Student: The target is a bacterial DUF3467 domain-containing protein.

Target sequence: MAEEKKEIRVEFQKELIGGVYANSLSIQHTAEEFILDFFLIAPPTGVVTARIITSPGHMKRIIGAMQENIRKYEEKFGEIKPSKEPKPHSQIGFKP

Starting binder sequence: QSLRELVEEAIKVIDEMLEAINDDAVVGRKFARLIGLEKQIEGMSPELARGIHAVYRKFDKMLEIMEGKEAMKELLYNMKKMLEEFLKKHN

Predicted complex (target, then binder):
Amino acid sequence: MAEEKKEIRVEFQKELIGGVYANSLSIQHTAEEFILDFFLIAPPTGVVTARIITSPGHMKRIIGAMQENIRKYEEKFGEIKPSKEPKPHSQIGFKP
Amino acid sequence: QSLRELVEEAIKVIDEMLEAINDDAVVGRKFARLIGLEKQIEGMSPELARGIHAVYRKFDKMLEIMEGKEAMKELLYNMKKMLEEFLKKHN
């Protein structure tokens, strides 16, 4: 008996519909999880605009999806030239 | 809180940041406040979300060619102008 594919319904949280801008990323890990911090860096300050916590196995899938979508983008629009990194004053730190 | 009230508060915060531009601690706290307001605005208005993101894309290019405080002033001026134009359009 063929198993029917079930569709998963995904809801948007209201505050996320418009999206949030980021221009920097910091990644940390433990044995159990990866922590992805997206920043909006505006010297002399910055703000974490999104923090994602995921498993090592999910992180591998994330990297694969990112690489495939860059490939697709470049097929349509040409090679991406990496942006110049903003001049950092020091390490990224969080203020209380 | 209405979209108009949020936009007006964001403009007020921008003006406070410009007045205090040489006080890094004040600018930092108020920028975090501004980002919070922008997140609410982005959730309520796709038009404003696109405008806010475009201002930040321009800001990123400015950071490649100018000093950070100078780029911050340009960010704040461009964001204020875009928000003010929105208010006039939706009078």

All structures and outcomes here are computed predictions, not measurements, so real binding may differ.

The first round changes the binder's alanine 32 to serine. Ala32, in helix 2, only grazes target Val47. Should I prioritize this mutation when choosing binders to make?

Tutor: No particular reason; predicted binding is about the same. Ser32 also just grazes Val47, so its hydroxyl probably has little to offer. The starting binder remains the parent sequence, the best so far and the basis for each comparison.

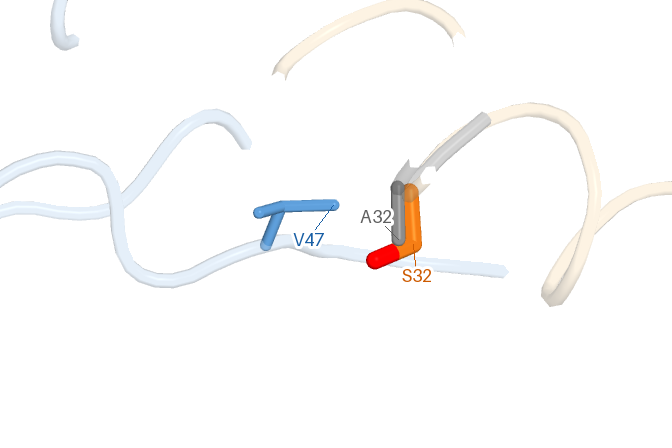
Alanine 32 to serine, with the old side chain in gray, the new one in orange and target Val47 in blue. Each close-up shows one of several predicted models, with close polar atoms joined by dashes; the text follows the consensus of the predictions, so the two can differ.

Student: Next come phenylalanine 59 to isoleucine and glutamate 64 to aspartate, in helix 3. Phe59 rests on target Ala42, and Glu64 on target Lys84. Claim: this variant binds better than the parent sequence. Agree or disagree?

Tutor: Disagree; it is predicted to bind worse, with no reliable placement on the target. Losing the ring or shortening the acid could loosen the fit, but I cannot separate the two.

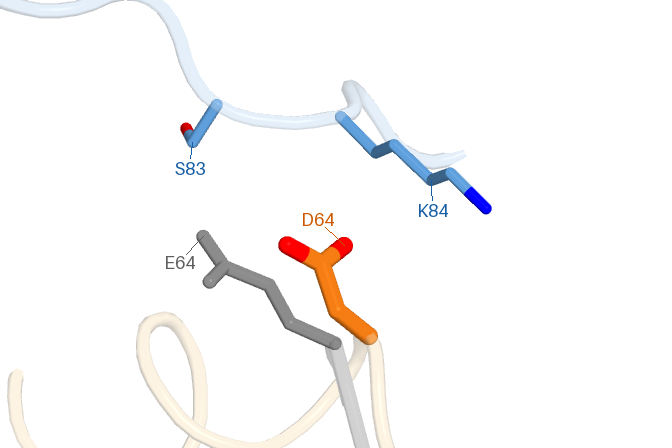
Glutamate 64 to aspartate, with target Ser83 and Lys84.

Student: The binder's Met72, in helix 4, also contacts target Ala42. Any binding penalty from methionine 72 to glutamine?

Tutor: Yes, a large predicted penalty, and the bound arrangement becomes uncertain. Glutamine is similar in length but polar, which suggests that the spot beside Ala42 needs a hydrophobic side chain.

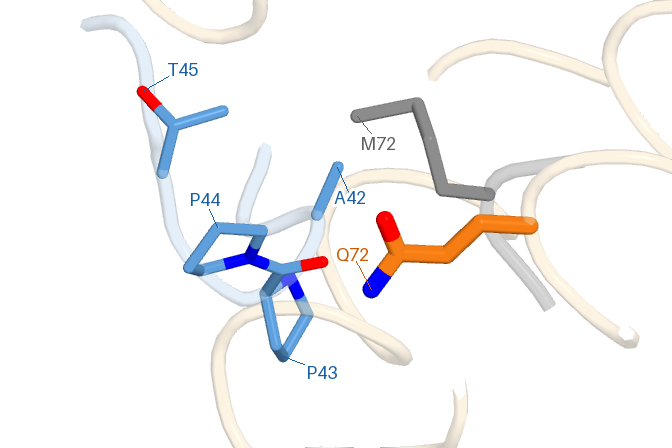
Methionine 72 to glutamine, overlaid on the parent pose, with target Ala42, Pro43, Pro44 and Thr45.

Student: Should I prioritize alanine 32 to isoleucine with tyrosine 56 to leucine? Ala32 skims target Val47, while Tyr56, in helix 3, lies against target Tyr21 and Leu40.

Tutor: No, deprioritize it; expected binding falls sharply, leaving no trustworthy contacts to read. Leucine may be a poor substitute for a broad ring against Tyr21, though the bulkier Ile32 could contribute.

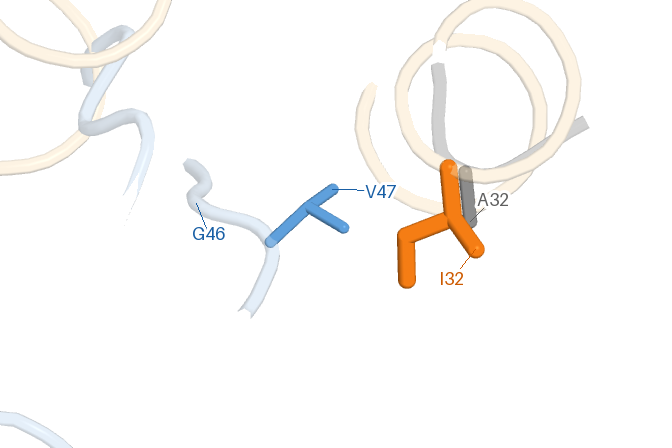
Alanine 32 to isoleucine, overlaid on the parent pose, with target Gly46 and Val47.

Student: Now tyrosine 56 to phenylalanine with arginine 57 to threonine. Both original residues touch target Tyr21, and Tyr56 also meets target Leu40. Suppose I call this a better binder. Do you agree?

Tutor: I disagree; modelled binding is worse, and the pose is unresolved. A ring at 56 is not enough in this pair. The missing hydroxyl, the loss of arginine's long reach, or both may matter.

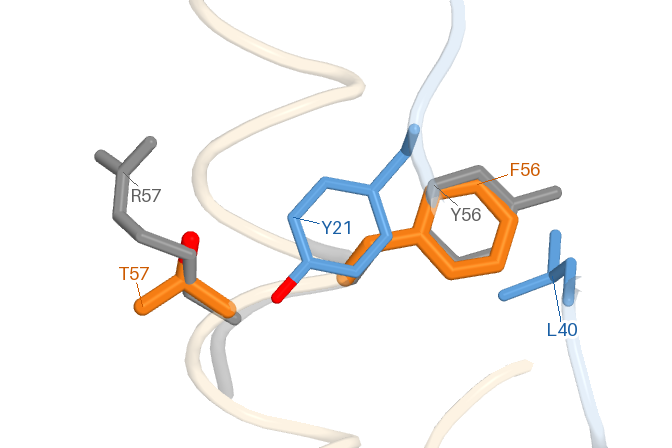
Tyrosine 56 to phenylalanine and arginine 57 to threonine, with target Tyr21 and Leu40.

Student: Is there a penalty for glutamate 64 to glutamine? Glu64 sits against target Lys84.

Tutor: None; it is a predicted bonus. Gln64 forms a hydrogen bond to the backbone of Lys84. Its amide can donate a hydrogen bond, which a charged glutamate cannot, and that plausibly explains the gain. This variant becomes the parent sequence.

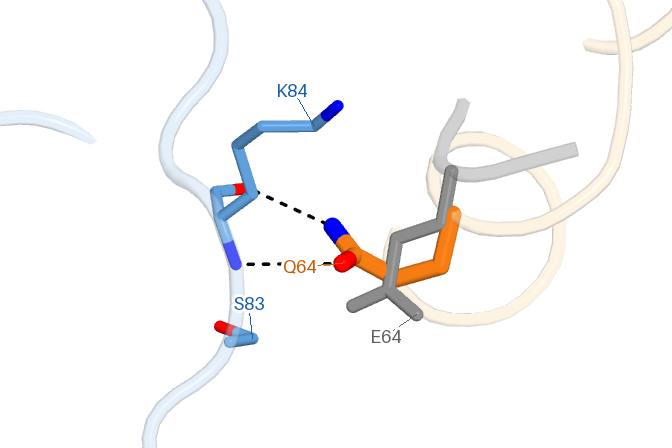
Glutamate 64 to glutamine, with target Ser83 and Lys84.

Student: The binder's Asp60, in helix 3, nestles against target Tyr21 and Asn23 and hydrogen-bonds to both. Does aspartate 60 to glutamine deserve priority?

Tutor: No; predicted binding drops steeply, and the binder has no dependable placement. Glutamine is longer and uncharged, so I infer that those hydrogen bonds depend on aspartate's short reach, its carboxylate, or both.

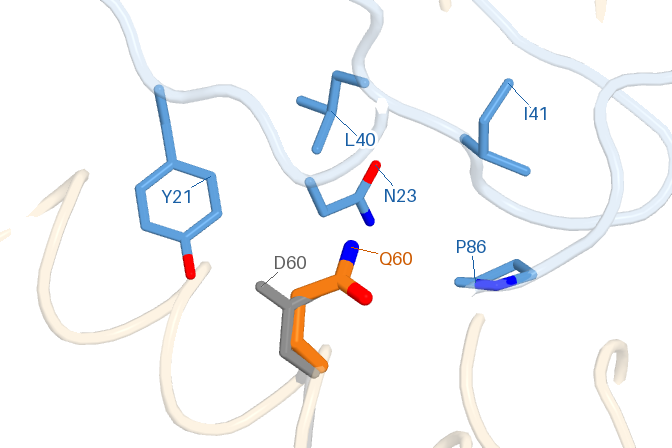
Aspartate 60 to glutamine, overlaid on the parent pose, with target Tyr21, Asn23, Leu40, Ile41 and Pro86.

Student: Take phenylalanine 31 to leucine with aspartate 60 to alanine. Phe31, in helix 2, covers target Leu40, Ala42, Thr45 and Val47, and Asp60 bonds to target Tyr21 and Asn23. Claim: this beats the parent sequence. Agree or disagree?

Tutor: Disagree; it is computed to bind far worse, without a clear pose. Alanine cannot make aspartate's side-chain hydrogen bonds, and leucine offers less surface than phenylalanine. Since changing Asp60 alone can be so costly, Phe31's share is unknown.

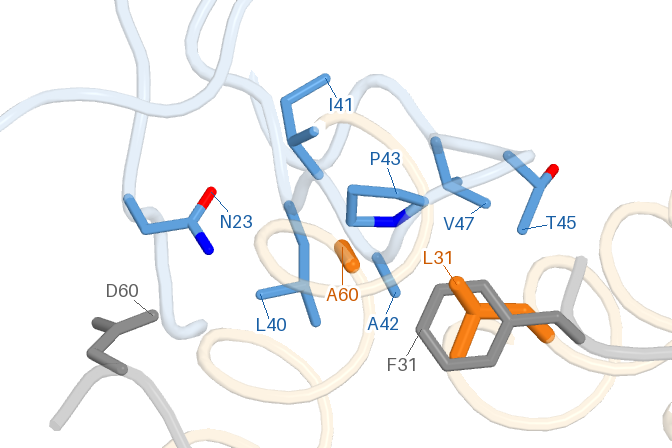
Phenylalanine 31 to leucine and aspartate 60 to alanine, overlaid on the parent pose, with target residues including Asn23, Leu40, Ala42 and Val47.

Student: Any penalty from phenylalanine 59 to threonine on its own? The ring leans on target Ala42.

Tutor: Yes, a predicted penalty. Thr59 makes no lasting contact with the target. The binder's Leu63 picks up Ala42, but its Asp60 loses both contact and hydrogen bond with target Tyr21. The ring may therefore help hold its neighbor in position.

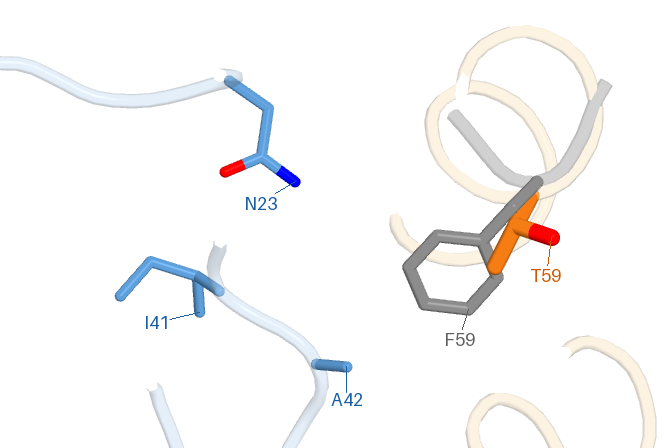
Phenylalanine 59 to threonine, with target Asn23, Ile41 and Ala42.

Student: In helix 2, Ile35 touches target Val47, while Glu42 lies against target Gly18, their backbones hydrogen-bonded. Should I prioritize isoleucine 35 to leucine with glutamate 42 to arginine?

Tutor: No, deprioritize it; predicted binding falls. Leu35 reaches target Leu40 as well as Val47. Arg42 spreads over target Gly18, Gly19 and Val20 and bonds to the Gly19 backbone. The binder's His53 gains a bond to the Gly18 backbone but leaves target Tyr21, and its Lys39 leaves Val20. The new contacts may displace more useful ones.

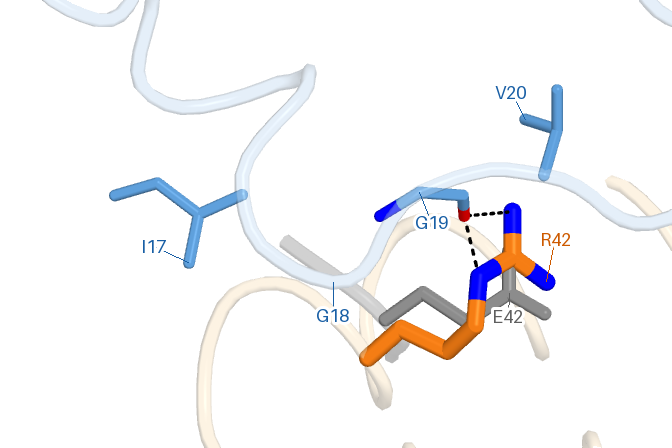
Glutamate 42 to arginine, with target Ile17, Gly18, Gly19 and Val20.

Student: Next are glutamate 42 to asparagine and proline 46 to leucine. Glu42 meets target Gly18, and Pro46, in helix 3, has no consistent target partner. Would you agree that this variant binds better?

Tutor: I agree; it is predicted to bind better. Asn42 keeps the Gly18 interactions and bonds to the backbone of target Gly19, while the binder's His53 loses its own bond there. Leu46 now meets target Ile17. Either the compact amide or the added hydrophobic contact could be responsible. Both mutations join the parent sequence.

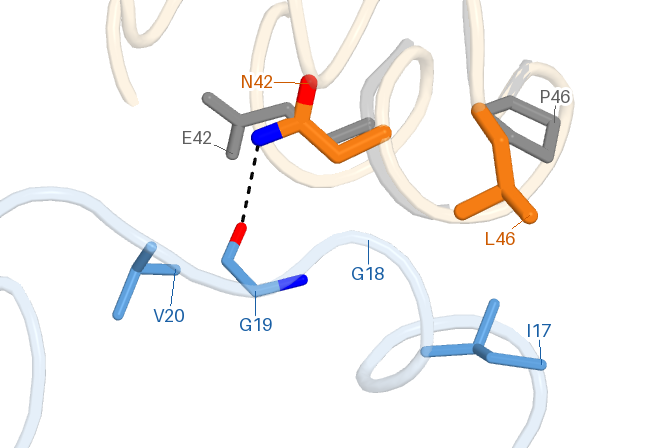
Glutamate 42 to asparagine and proline 46 to leucine, with target Ile17, Gly18, Gly19 and Val20.

Student: Any penalty from isoleucine 35 to valine with glycine 68 to proline? Ile35 contacts target Val47, and Gly68, in helix 4, brushes target Pro43.

Tutor: None; modelled binding improves. Val35 retains the Val47 contact, and Pro68 settles against Pro43. Proline adds nonpolar surface and restricts the backbone, which may help, although neither mutation is seen alone. Both are carried forward.

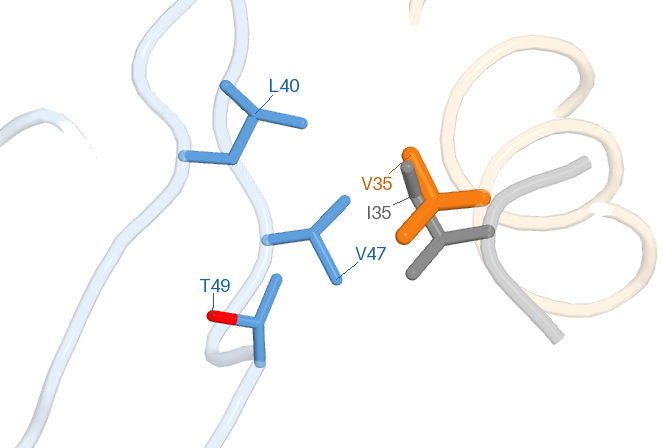
Isoleucine 35 to valine, with target Leu40, Val47 and Thr49.

Student: Should arginine 57 to glutamate with aspartate 60 to histidine be a priority? Arg57 lies against target Tyr21, and Asp60 bonds to target Tyr21 and Asn23.

Tutor: No; expected binding falls a long way. Glu57 still touches Tyr21, but His60 gives up aspartate's partners and bonds to target Ser83 instead. That looks like a poor trade, though the charge reversal at 57 may also hurt.

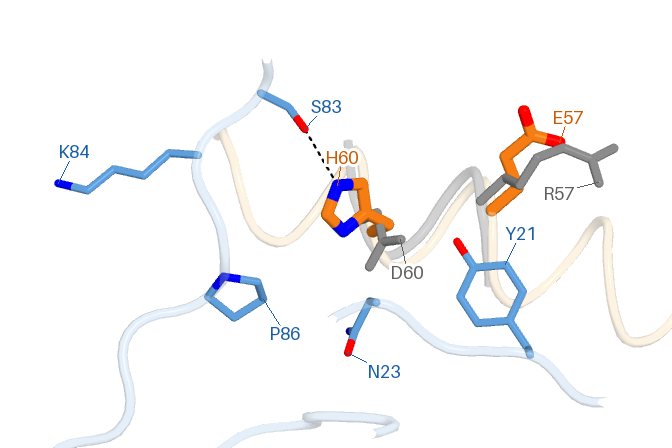
Aspartate 60 to histidine and arginine 57 to glutamate, with target Tyr21, Asn23, Ser83, Lys84 and Pro86.

Student: Back to Ala32 and its glancing contact with target Val47. Claim: alanine 32 to valine improves on the parent sequence. Agree or disagree?

Tutor: Disagree; predicted binding is about equal. Val32 still hardly reaches Val47. As with serine, a modest change seems to matter little at this edge of the interface. Ala32 stays.

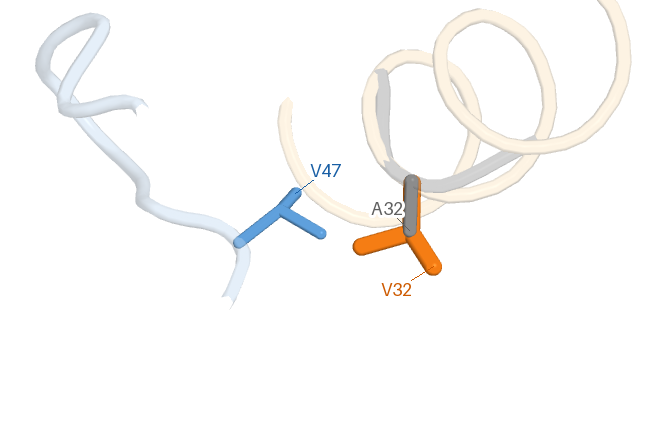
Alanine 32 to valine, with target Val47.

Student: Is there a cost to asparagine 42 to leucine with tyrosine 56 to asparagine? Asn42 bonds to the backbones of target Gly18 and Gly19, and Tyr56 spans target Tyr21 and Leu40.

Tutor: Yes, a large predicted cost. Leu42 keeps the Gly18 interactions and touches target Val20, but loses the Gly19 bond. Asn56 touches Tyr21 without reaching Leu40. The binder's His53 also trades Tyr21 for Val20 and a bond to the Gly18 backbone. Thinner packing around Tyr21 and Leu40 and the missing amide at 42 are both plausible causes.

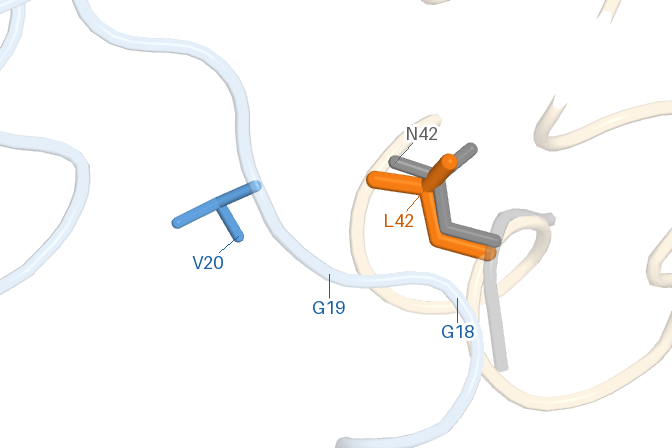
Asparagine 42 to leucine, with target Gly18, Gly19 and Val20.

Student: Should I prioritize phenylalanine 59 to proline with methionine 72 to isoleucine? Both original residues press against target Ala42.

Tutor: No, deprioritize it; computed binding is far weaker. Pro59 has no stable target contact, and Ile72 only skims target Ala42 through Thr45. The binder's Phe31 and Pro68 gain contacts with target Gly46 and Pro44, respectively, but its Asp60 loses the bonds to target Tyr21 and Asn23. Proline may distort helix 3, and branched isoleucine may lack methionine's reach.

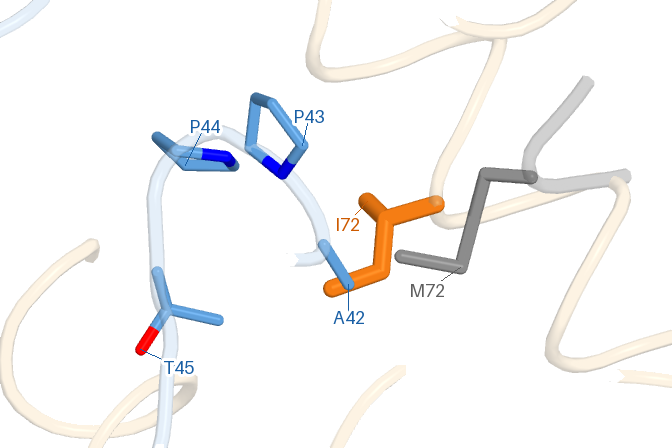
Methionine 72 to isoleucine, with target Ala42, Pro43, Pro44 and Thr45.

Student: Consider phenylalanine 59 to histidine, again where the ring meets target Ala42. Claim: this is a better binder. Agree or disagree?

Tutor: Disagree; it is predicted to be about equal, so Phe59 stays. His59 preserves the Ala42 contact. A flat ring seems to be what counts, which fits the poorer results with threonine and with the pairs containing isoleucine or proline here.

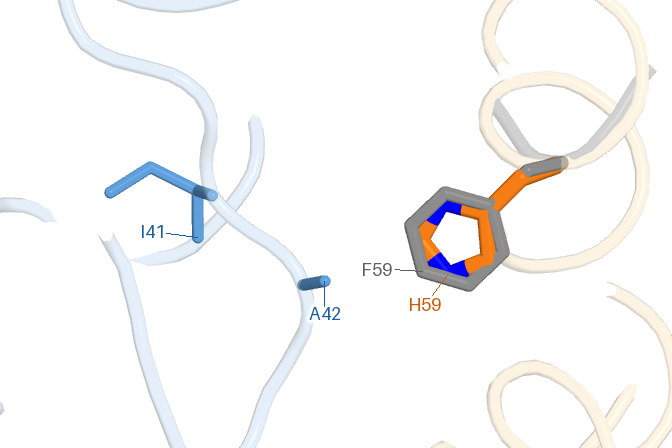
Phenylalanine 59 to histidine, with target Ile41 and Ala42.

Student: Which design comes out best overall?

Tutor: The one combining isoleucine 35 to valine, glutamate 42 to asparagine, proline 46 to leucine, glutamate 64 to glutamine and glycine 68 to proline. It is predicted to bind far better than the starting binder, with a confidently modelled interface.

Its sequence is: QSLRELVEEAIKVIDEMLEAINDDAVVGRKFARLVGLEKQINGMSLELARGIHAVYRKFDKMLQIMEPKEAMKELLYNMKKMLEEFLKKHN

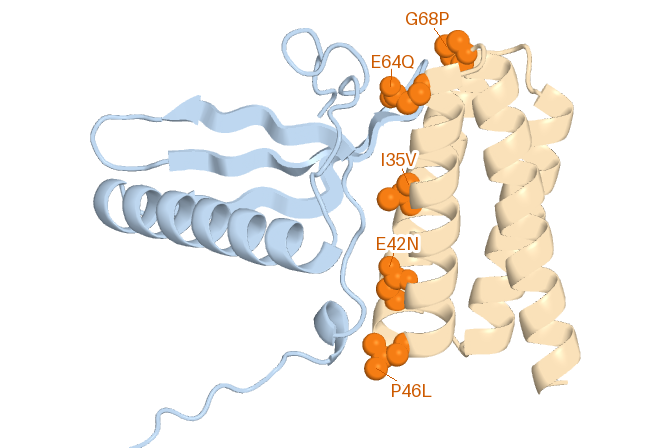
The whole final complex, with the target in pale blue, the binder in pale orange and side chains that differ from the start as orange spheres.

Student: So what does this target want from a binder?

Tutor: The predictions favor aspartate at binder position 60, hydrogen-bonded to target Tyr21 and Asn23, with the binder's His53, Tyr56 and Arg57 gathered around that tyrosine. Beside target Ala42, they favor an aromatic ring at 59 and hydrophobic methionine at 72, while the binder's Phe31 covers the neighboring strand surface. The case for keeping Phe31, Tyr56 and Arg57 rests on contacts and paired mutations, and for His53 on contacts alone.

Around that core, they favor neutral amides that bond to the target's backbone: glutamine at 64 for target Lys84, and asparagine at 42 for target Gly19. Nonpolar Val35, Leu46 and Pro68 suit target Val47, Ile17 and Pro43, respectively. Of these, only Gln64 shows its predicted benefit in isolation. Position 32 accepts alanine, serine or valine.

The predictions argue against replacing Asp60, removing the ring at 59 or putting polar glutamine at 72. They also suggest caution with mutations that add contacts at the edge while loosening those around target Tyr21.